# Minibinder design against a biotin/lipoyl attachment domain

The target was a biotin/lipoyl attachment domain-containing protein from Actinomycetes.

Target sequence: MTEIDVVVPRWGLTMDDATFVGWLVQVGDTVGEGEALAEVETDKTTADLPSPAAGVVTATLVAAGDEVVPGQVVGRIAAGPAAPAT

Starting binder: SPEDEREYERLHKRLIKALKRFAKLAKRGEATEELRRTFREAIRLAREAIVVAERMAKKARSEEELREAKRILRVLRSIIGSLTAILRKLEQ

Structure prediction before any mutation:
């Protein structure tokens, strides 16, 4: 299986830090591409952290209250079938 | 309701501040009195926010409103679990 990094996207022009609020999923969960995995608070709004791929969550690397930056790896997805399957 | 949404937003802002402080204090690696006070504050805010989000779910008039309220509840419960686990590990 190929593991894919879940990275914090850039939600704004000058977002240098954001606060990780909490996970919506846990290790072992099956997720779809674009599915909201977590809540992140930026200086302008609350945003969802989307899954980069369909698969199974294999790691959650940050906790509530941690500061995160664009491009930071915060989790991992093992690539697999999407829900629903074809 | 608009009232519940405004109340949730007020609680959410305070909760975020408490989470940031908790994370900073927890990284010191000791269960200090200051960490315990911040933990209690964060948990109180999260529980108050849960009550508000439960009202939002009960009053929801659309599937979208219900999904948002349920999403909020999942995040809040995740926060409580995460903070509790961190503090207990430091107190060992």
């Amino acid at each position: 299986m190929t593991e894919i990094d879940v990275v914090v996207p850039r939600w704004g022009l000058t977002m240098d830090d954001a606060t990780f609020v909490g996970w919506l999923v846990q290790v072992g969960d099956t997720v779809g591409e674009g599915e909201a995995l977590a809540e992140v608070e930026t200086d302008k709004t609350t945003a969802d952290l989307p899954s980069p791929a369909a698969g199974v969550v294999t790691a959650t690397l940050v906790a509530a209250g941690d500061e995160v930056v664009p491009g930071q790896v915060v989790g991992r997805i093992a690539a697999g079938p999407a829900a629903p399957a074809t | 309701s608009p009232e519940d949404e405004r109340e949730y937003e007020r609680l959410h802002k305070r909760l975020i501040k408490a989470l940031k402080r908790f994370a900073k204090l927890a990284k010191r690696g000791e269960a200090t009195e200051e960490l315990r006070r911040t933990f209690r504050e964060a948990i109180r805010l999260a529980r108050e926010a849960i009550v508000v989000a439960e009202r939002m779910a009960k009053k929801a008039r659309s599937e979208e409103e219900l999904r948002e309220a349920k999403r909020i509840l999942r995040v809040l419960r995740s926060i409580i679990g995460s903070l509790t686990a961190i503090l207990r590990k430091l107190e060992q």

Nothing was measured in the lab; all structures and effects on binding were predicted by a model.

## Helices 1 and 3 against the target's strands

In round 1, the K20G, R74Y variant was predicted to bind far more weakly than the running best, then the starting design. Binder K20 had rested against target T19, and binder R74 against target L24. The variant could not be placed reliably on the target. Glycine removes a side chain and tends to loosen a helix, which may have contributed.

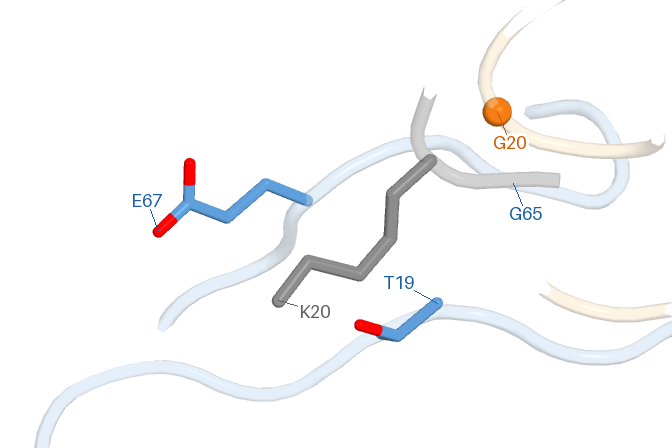
K20G near target T19, G65 and E67, with the old side chain gray, the new one orange and target residues blue. The close-ups each come from a single predicted structure, whose polar contacts are dashed; the description keeps to bonds found in a majority of the models.

Round 2 made the replacements I16L, R71L, R74F and I86R, and computed binding fell sharply. Binder I16 had lain against target T19, V21 and E41, while binder I86 only grazed target A63. No dependable arrangement emerged. One possible cost was at binder R71, which had touched target L24 and formed a salt bridge with target D48, a pairing leucine cannot make.

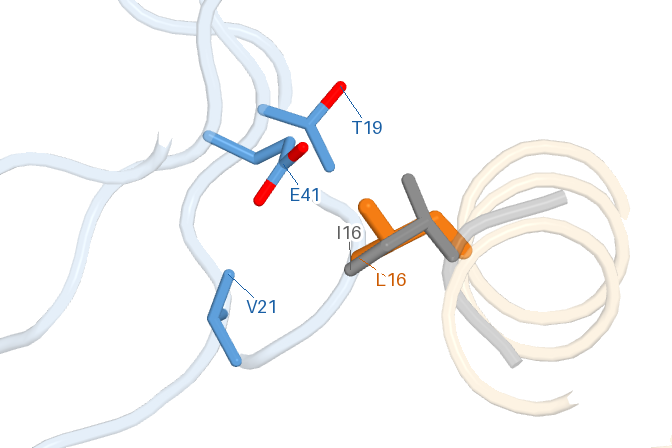
I16L with target T19, V21 and E41.

Round 3, with I16M, R71F and S78V, gave a large loss in predicted affinity. The binder's position became uncertain. Besides changing the side chain facing target V21, the variant gave up the charge of binder R71 and the hydroxyl of binder S78, which had hydrogen-bonded to the backbone of target W23. Losing two polar anchors was a plausible cause.

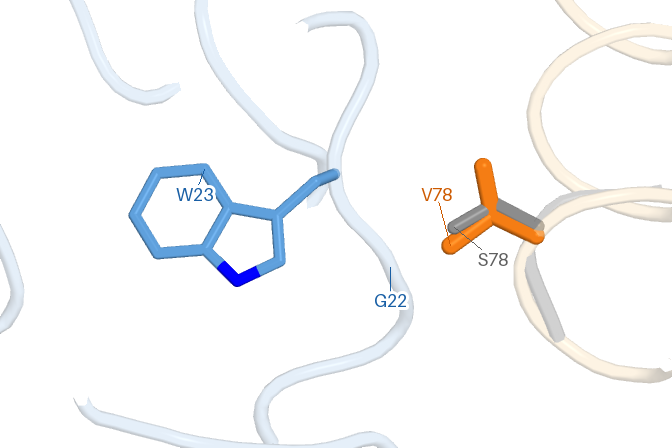
S78V, laid onto the earlier design's pose, with target G22 and W23.

With I16V and V75I in place in round 4, modelled binding was stronger than for the running best. The smaller binder V16 kept target T19 and E41 but let go of V21. Binder position 75, now a carbon larger, kept target L24 and exchanged E39 for G22. Glycine leaves room for a neighboring side chain, so the fit may have become closer there. Both replacements were carried forward, their separate effects unknown.

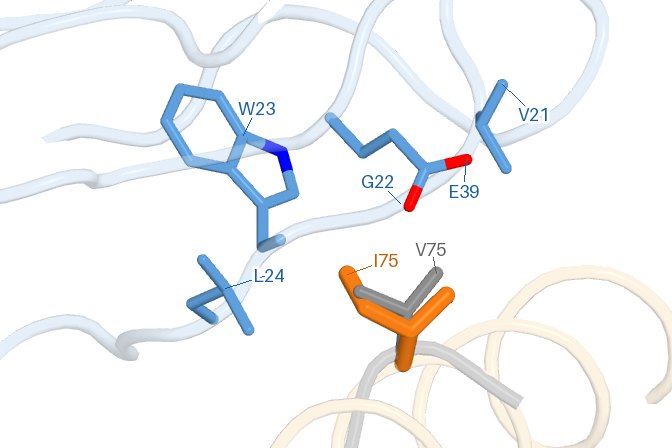
V75I with target V21, G22, W23, L24 and E39.

In round 5, the R71K, R74L variant was predicted to bind about as well as the running best. Binder R71 had by now bridged both target E39 and D48; lysine kept D48 and the contact with L24. Binder L74 settled against target L24, which arginine had only brushed, and binder I75 reached target E39. The added packing may have offset the lost salt bridge. Neither replacement was kept.

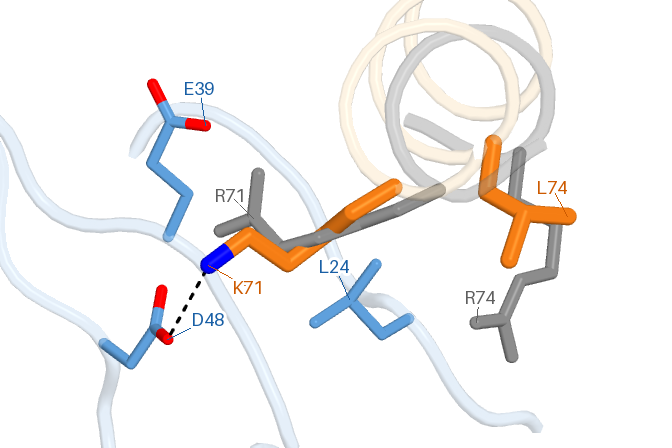
R71K and R74L with target L24, E39 and D48.

## Helix 1 and the target's A63–E67 stretch

For A23K and R74D in round 6, computed binding dropped steeply. Binder A23 had touched target G65; lysine spread across A64, G65 and D66 and formed a salt bridge with D66. Binder D74 only skimmed target L24, while binder I75 gained target E39. These contacts did not explain the loss, though aspartate may have been repelled by the acidic target surface.

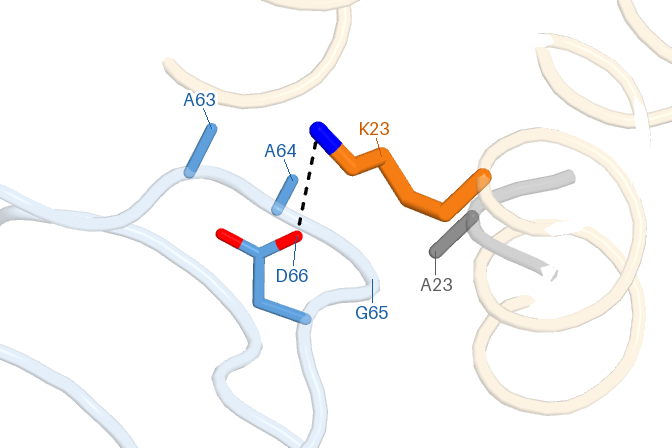
A23K with target A63, A64, G65 and D66.

Round 7 combined A23Y, K24R, R74F and S82L, for a large loss in predicted affinity. Binder K24 had been at the fringe of target E67, and binder S82 at that of A63 and A64. The model found no convincing placement. Larger side chains at binder positions 23 and 82 may have crowded this stretch, but neither was tested alone.

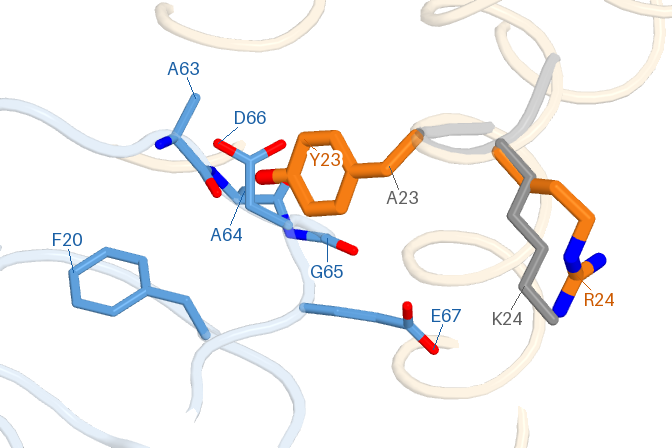
A23Y and K24R, laid onto the earlier design's pose, with target F20 and A63 through E67.

With L19Y, K20H, K24Y and R71K in round 8, binding was expected to be far weaker than for the running best. Binder L19 had sat against target V21 and A64, and binder K20 against T19; the new contacts could not be established. Since R71K had been tolerated in round 5, suspicion fell more on the three rings added to helix 1.

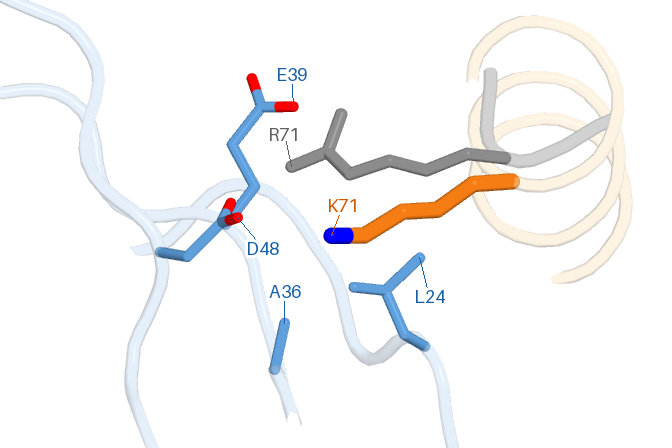
R71K, laid onto the earlier design's pose, with target L24, A36, E39 and D48.

## Position 75 and the surrounding helices

In round 9, the Y8R, E33P, E41K, I75L variant was a much weaker predicted binder than the running best, with no trustworthy pose. Of the four binder residues, only I75 had touched the target consistently, at G22 and L24. The others could have acted through the fold, particularly a proline in helix 2.

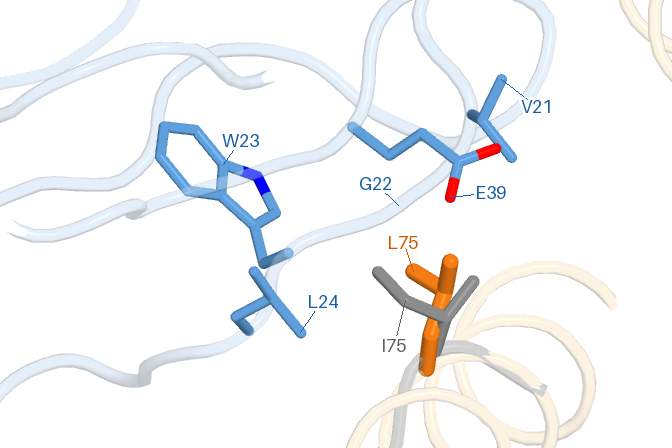
I75L, laid onto the earlier design's pose, with target V21 through L24 and E39.

Round 10 brought R61E, I75L and G81S, and computed binding increased. Binder L75 kept target G22 and L24 and added V21 and E39. Binder V16 regained target V21, and binder R74 hydrogen-bonded to the backbone of target L24. Binder positions 61, in a loop, and 81, in helix 3, had no lasting target contact before or after. Leucine's broader coverage was a reasonable explanation, although serine might also have steadied the helix. All three were carried forward, and I75L now looked unlikely to be the sole cause of round 9's loss.

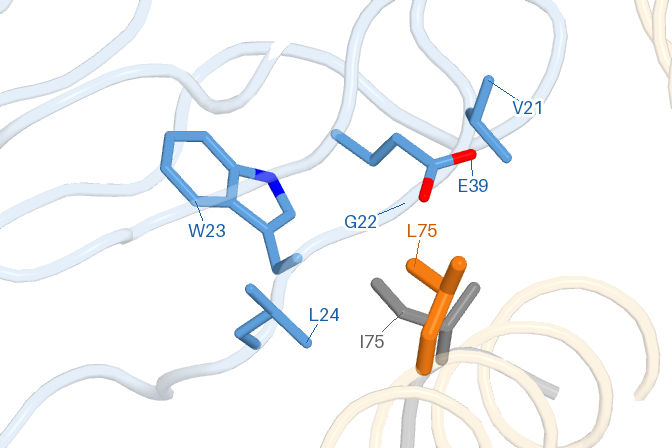
I75L with target V21, G22, W23, L24 and E39.

Round 11, with K27E and L83F, showed a large loss in modelled affinity. Binder K27 had lightly touched target D66, whereas glutamate made no lasting contact. Binder F83 pressed against target A64, which leucine had only grazed. Binder F22 gained target G65, and binder A23 moved from G65 to E67. A negative charge near target D66 and E67, or a shift forced by the ring, could have been responsible.

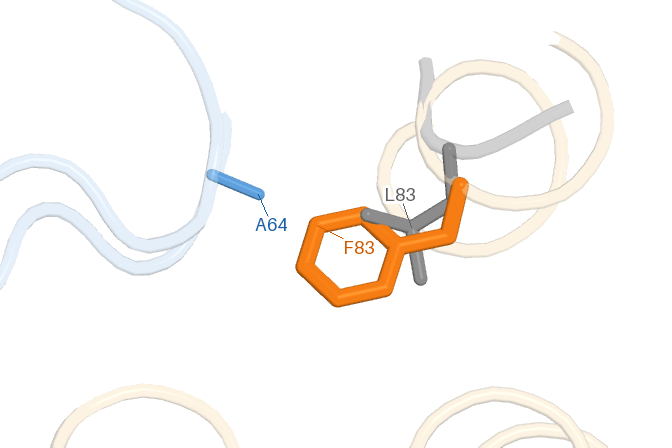
L83F with target A64.

With L19R, K27F and L75M in round 12, predicted binding was far below that of the running best, and the pose was unresolved. Arginine put a charge where binder L19 had met the nonpolar target V21 and A64, a likely penalty. The variant also lost the charge near target D66 and exchanged branched L75 for a more flexible chain.

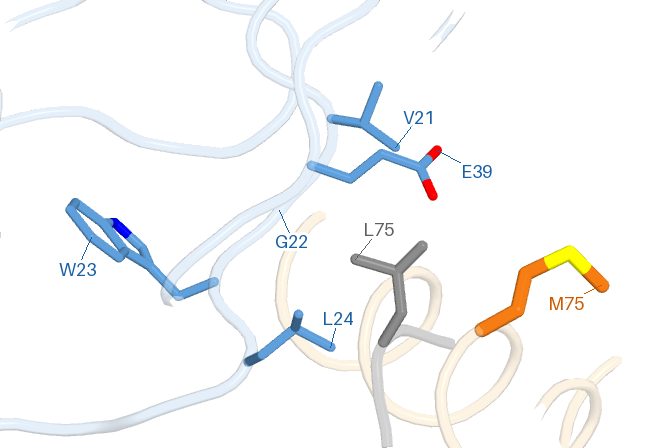
L75M, laid onto the earlier design's pose, with target V21 through L24 and E39.

In round 13, the K24R, K27H, L75Y, I86V variant was predicted to bind much more weakly than the running best. Binder positions 24, 27 and 86 had made only glancing contacts, with target E67, D66 and A63 respectively. Tyrosine may have been too large for the site binder L75 had filled around target G22, but no reliable structure was available to show it.

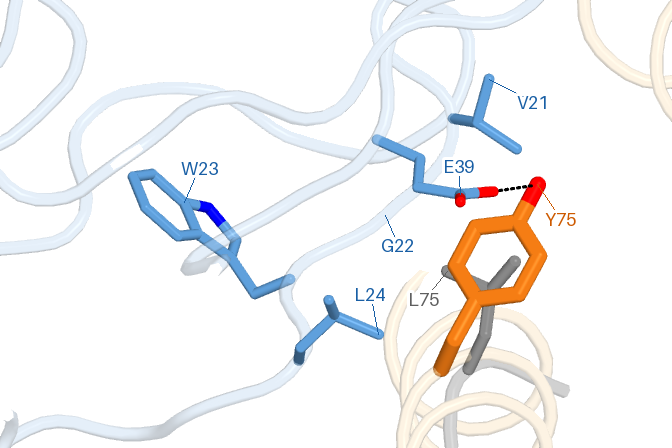
L75Y with target V21, G22, W23, L24 and E39.

For R71W, L75N and S82V in round 14, computed binding decreased greatly, again without a settled pose. Binder R71 and L75 had both leaned on target L24. Tryptophan removed a positive charge near target E39 and D48, and asparagine brought a polar group to a largely nonpolar patch. Either could have mattered, as could losing the binder hydroxyl beside target A64.

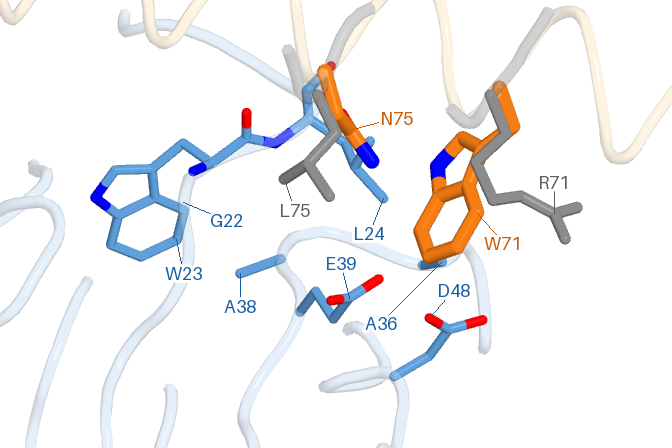
L75N and R71W, laid onto the earlier design's pose, with target G22, W23, L24, E39 and D48.

## Helix 1 at the target's D17–V21 stretch

Round 15 introduced K20R, A23G, E41K and I86T, and predicted affinity rose. Where binder K20 had simply touched target T19, arginine hydrogen-bonded to it and formed a salt bridge with D17. Its guanidinium group can serve several partners at once, which may have helped. Binder G23 only brushed target G65, binder K41 remained off the interface, and binder position 86 still grazed target A63. Binder S82 gained a hydrogen bond to the backbone of target A64, while binder L19 lost that residue. All four replacements were kept, with no way to divide the credit.

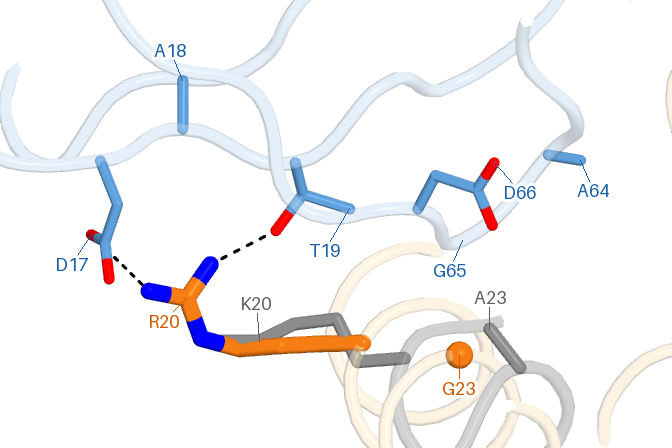
K20R and A23G with target D17, T19, A64, G65 and D66.

With L19P and L83I in round 16, modelled binding was far weaker than for the running best, and the binder could not be confidently positioned. Binder L19 had packed against target V21, while binder L83 had scarcely reached A64. Proline probably disrupted helix 1 as well as that packing.

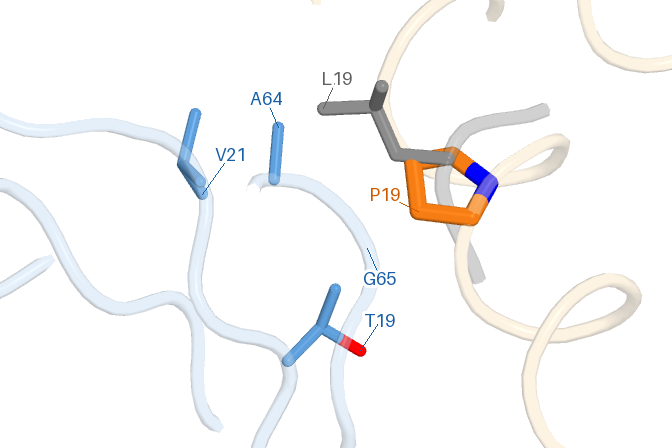
L19P, laid onto the earlier design's pose, with target T19, V21, A64 and G65.

## The whole interface

The best design overall came from round 15. It carried I16V, K20R, A23G, E41K, R61E, V75L, G81S and I86T, and was predicted to bind far better than the start, with a confidently modelled interface.

Final binder: SPEDEREYERLHKRLVKALRRFGKLAKRGEATEELRRTFRKAIRLAREAIVVAERMAKKAESEEELREAKRILRLLRSIISSLTATLRKLEQ

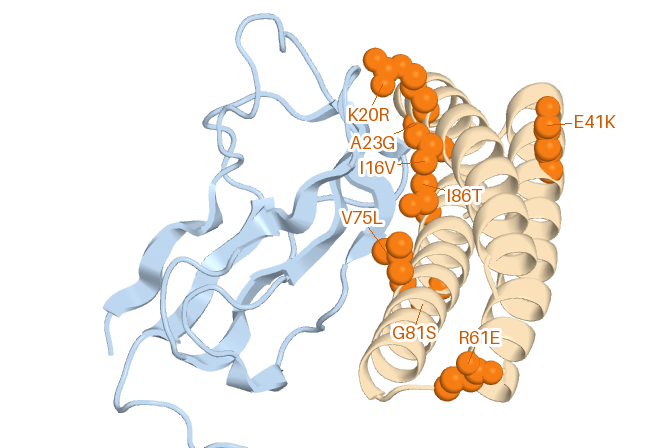
The final complex, with the target pale blue, the binder pale orange and side chains that differ from the start as orange spheres.

The predictions favored medium-sized aliphatic side chains at the center: binder L75 across target V21, G22, L24 and E39, binder L19 and I79 on target V21, and binder V16 against target E41.

Around these, they favored positive or hydrogen-bonding side chains facing the target's acids. Binder R20 paired with target D17 and T19, binder K27 with target E67, binder R71 with target E39 and D48, and binder H12 with target E39. Lysine at binder position 71 was tolerated alongside R74L. Small hydroxyl side chains suited exposed backbone, with binder S78 bonding to target W23 and binder S82 to target A64.

The predictions disfavored variants with bulk at binder positions 23, 82 or 83, acids at 27 or 74, an uncharged residue at 71, a ring or charge at 19, an aromatic or polar residue at 75, or proline in a helix. Every round changed several residues together, so these preferences remained inferences.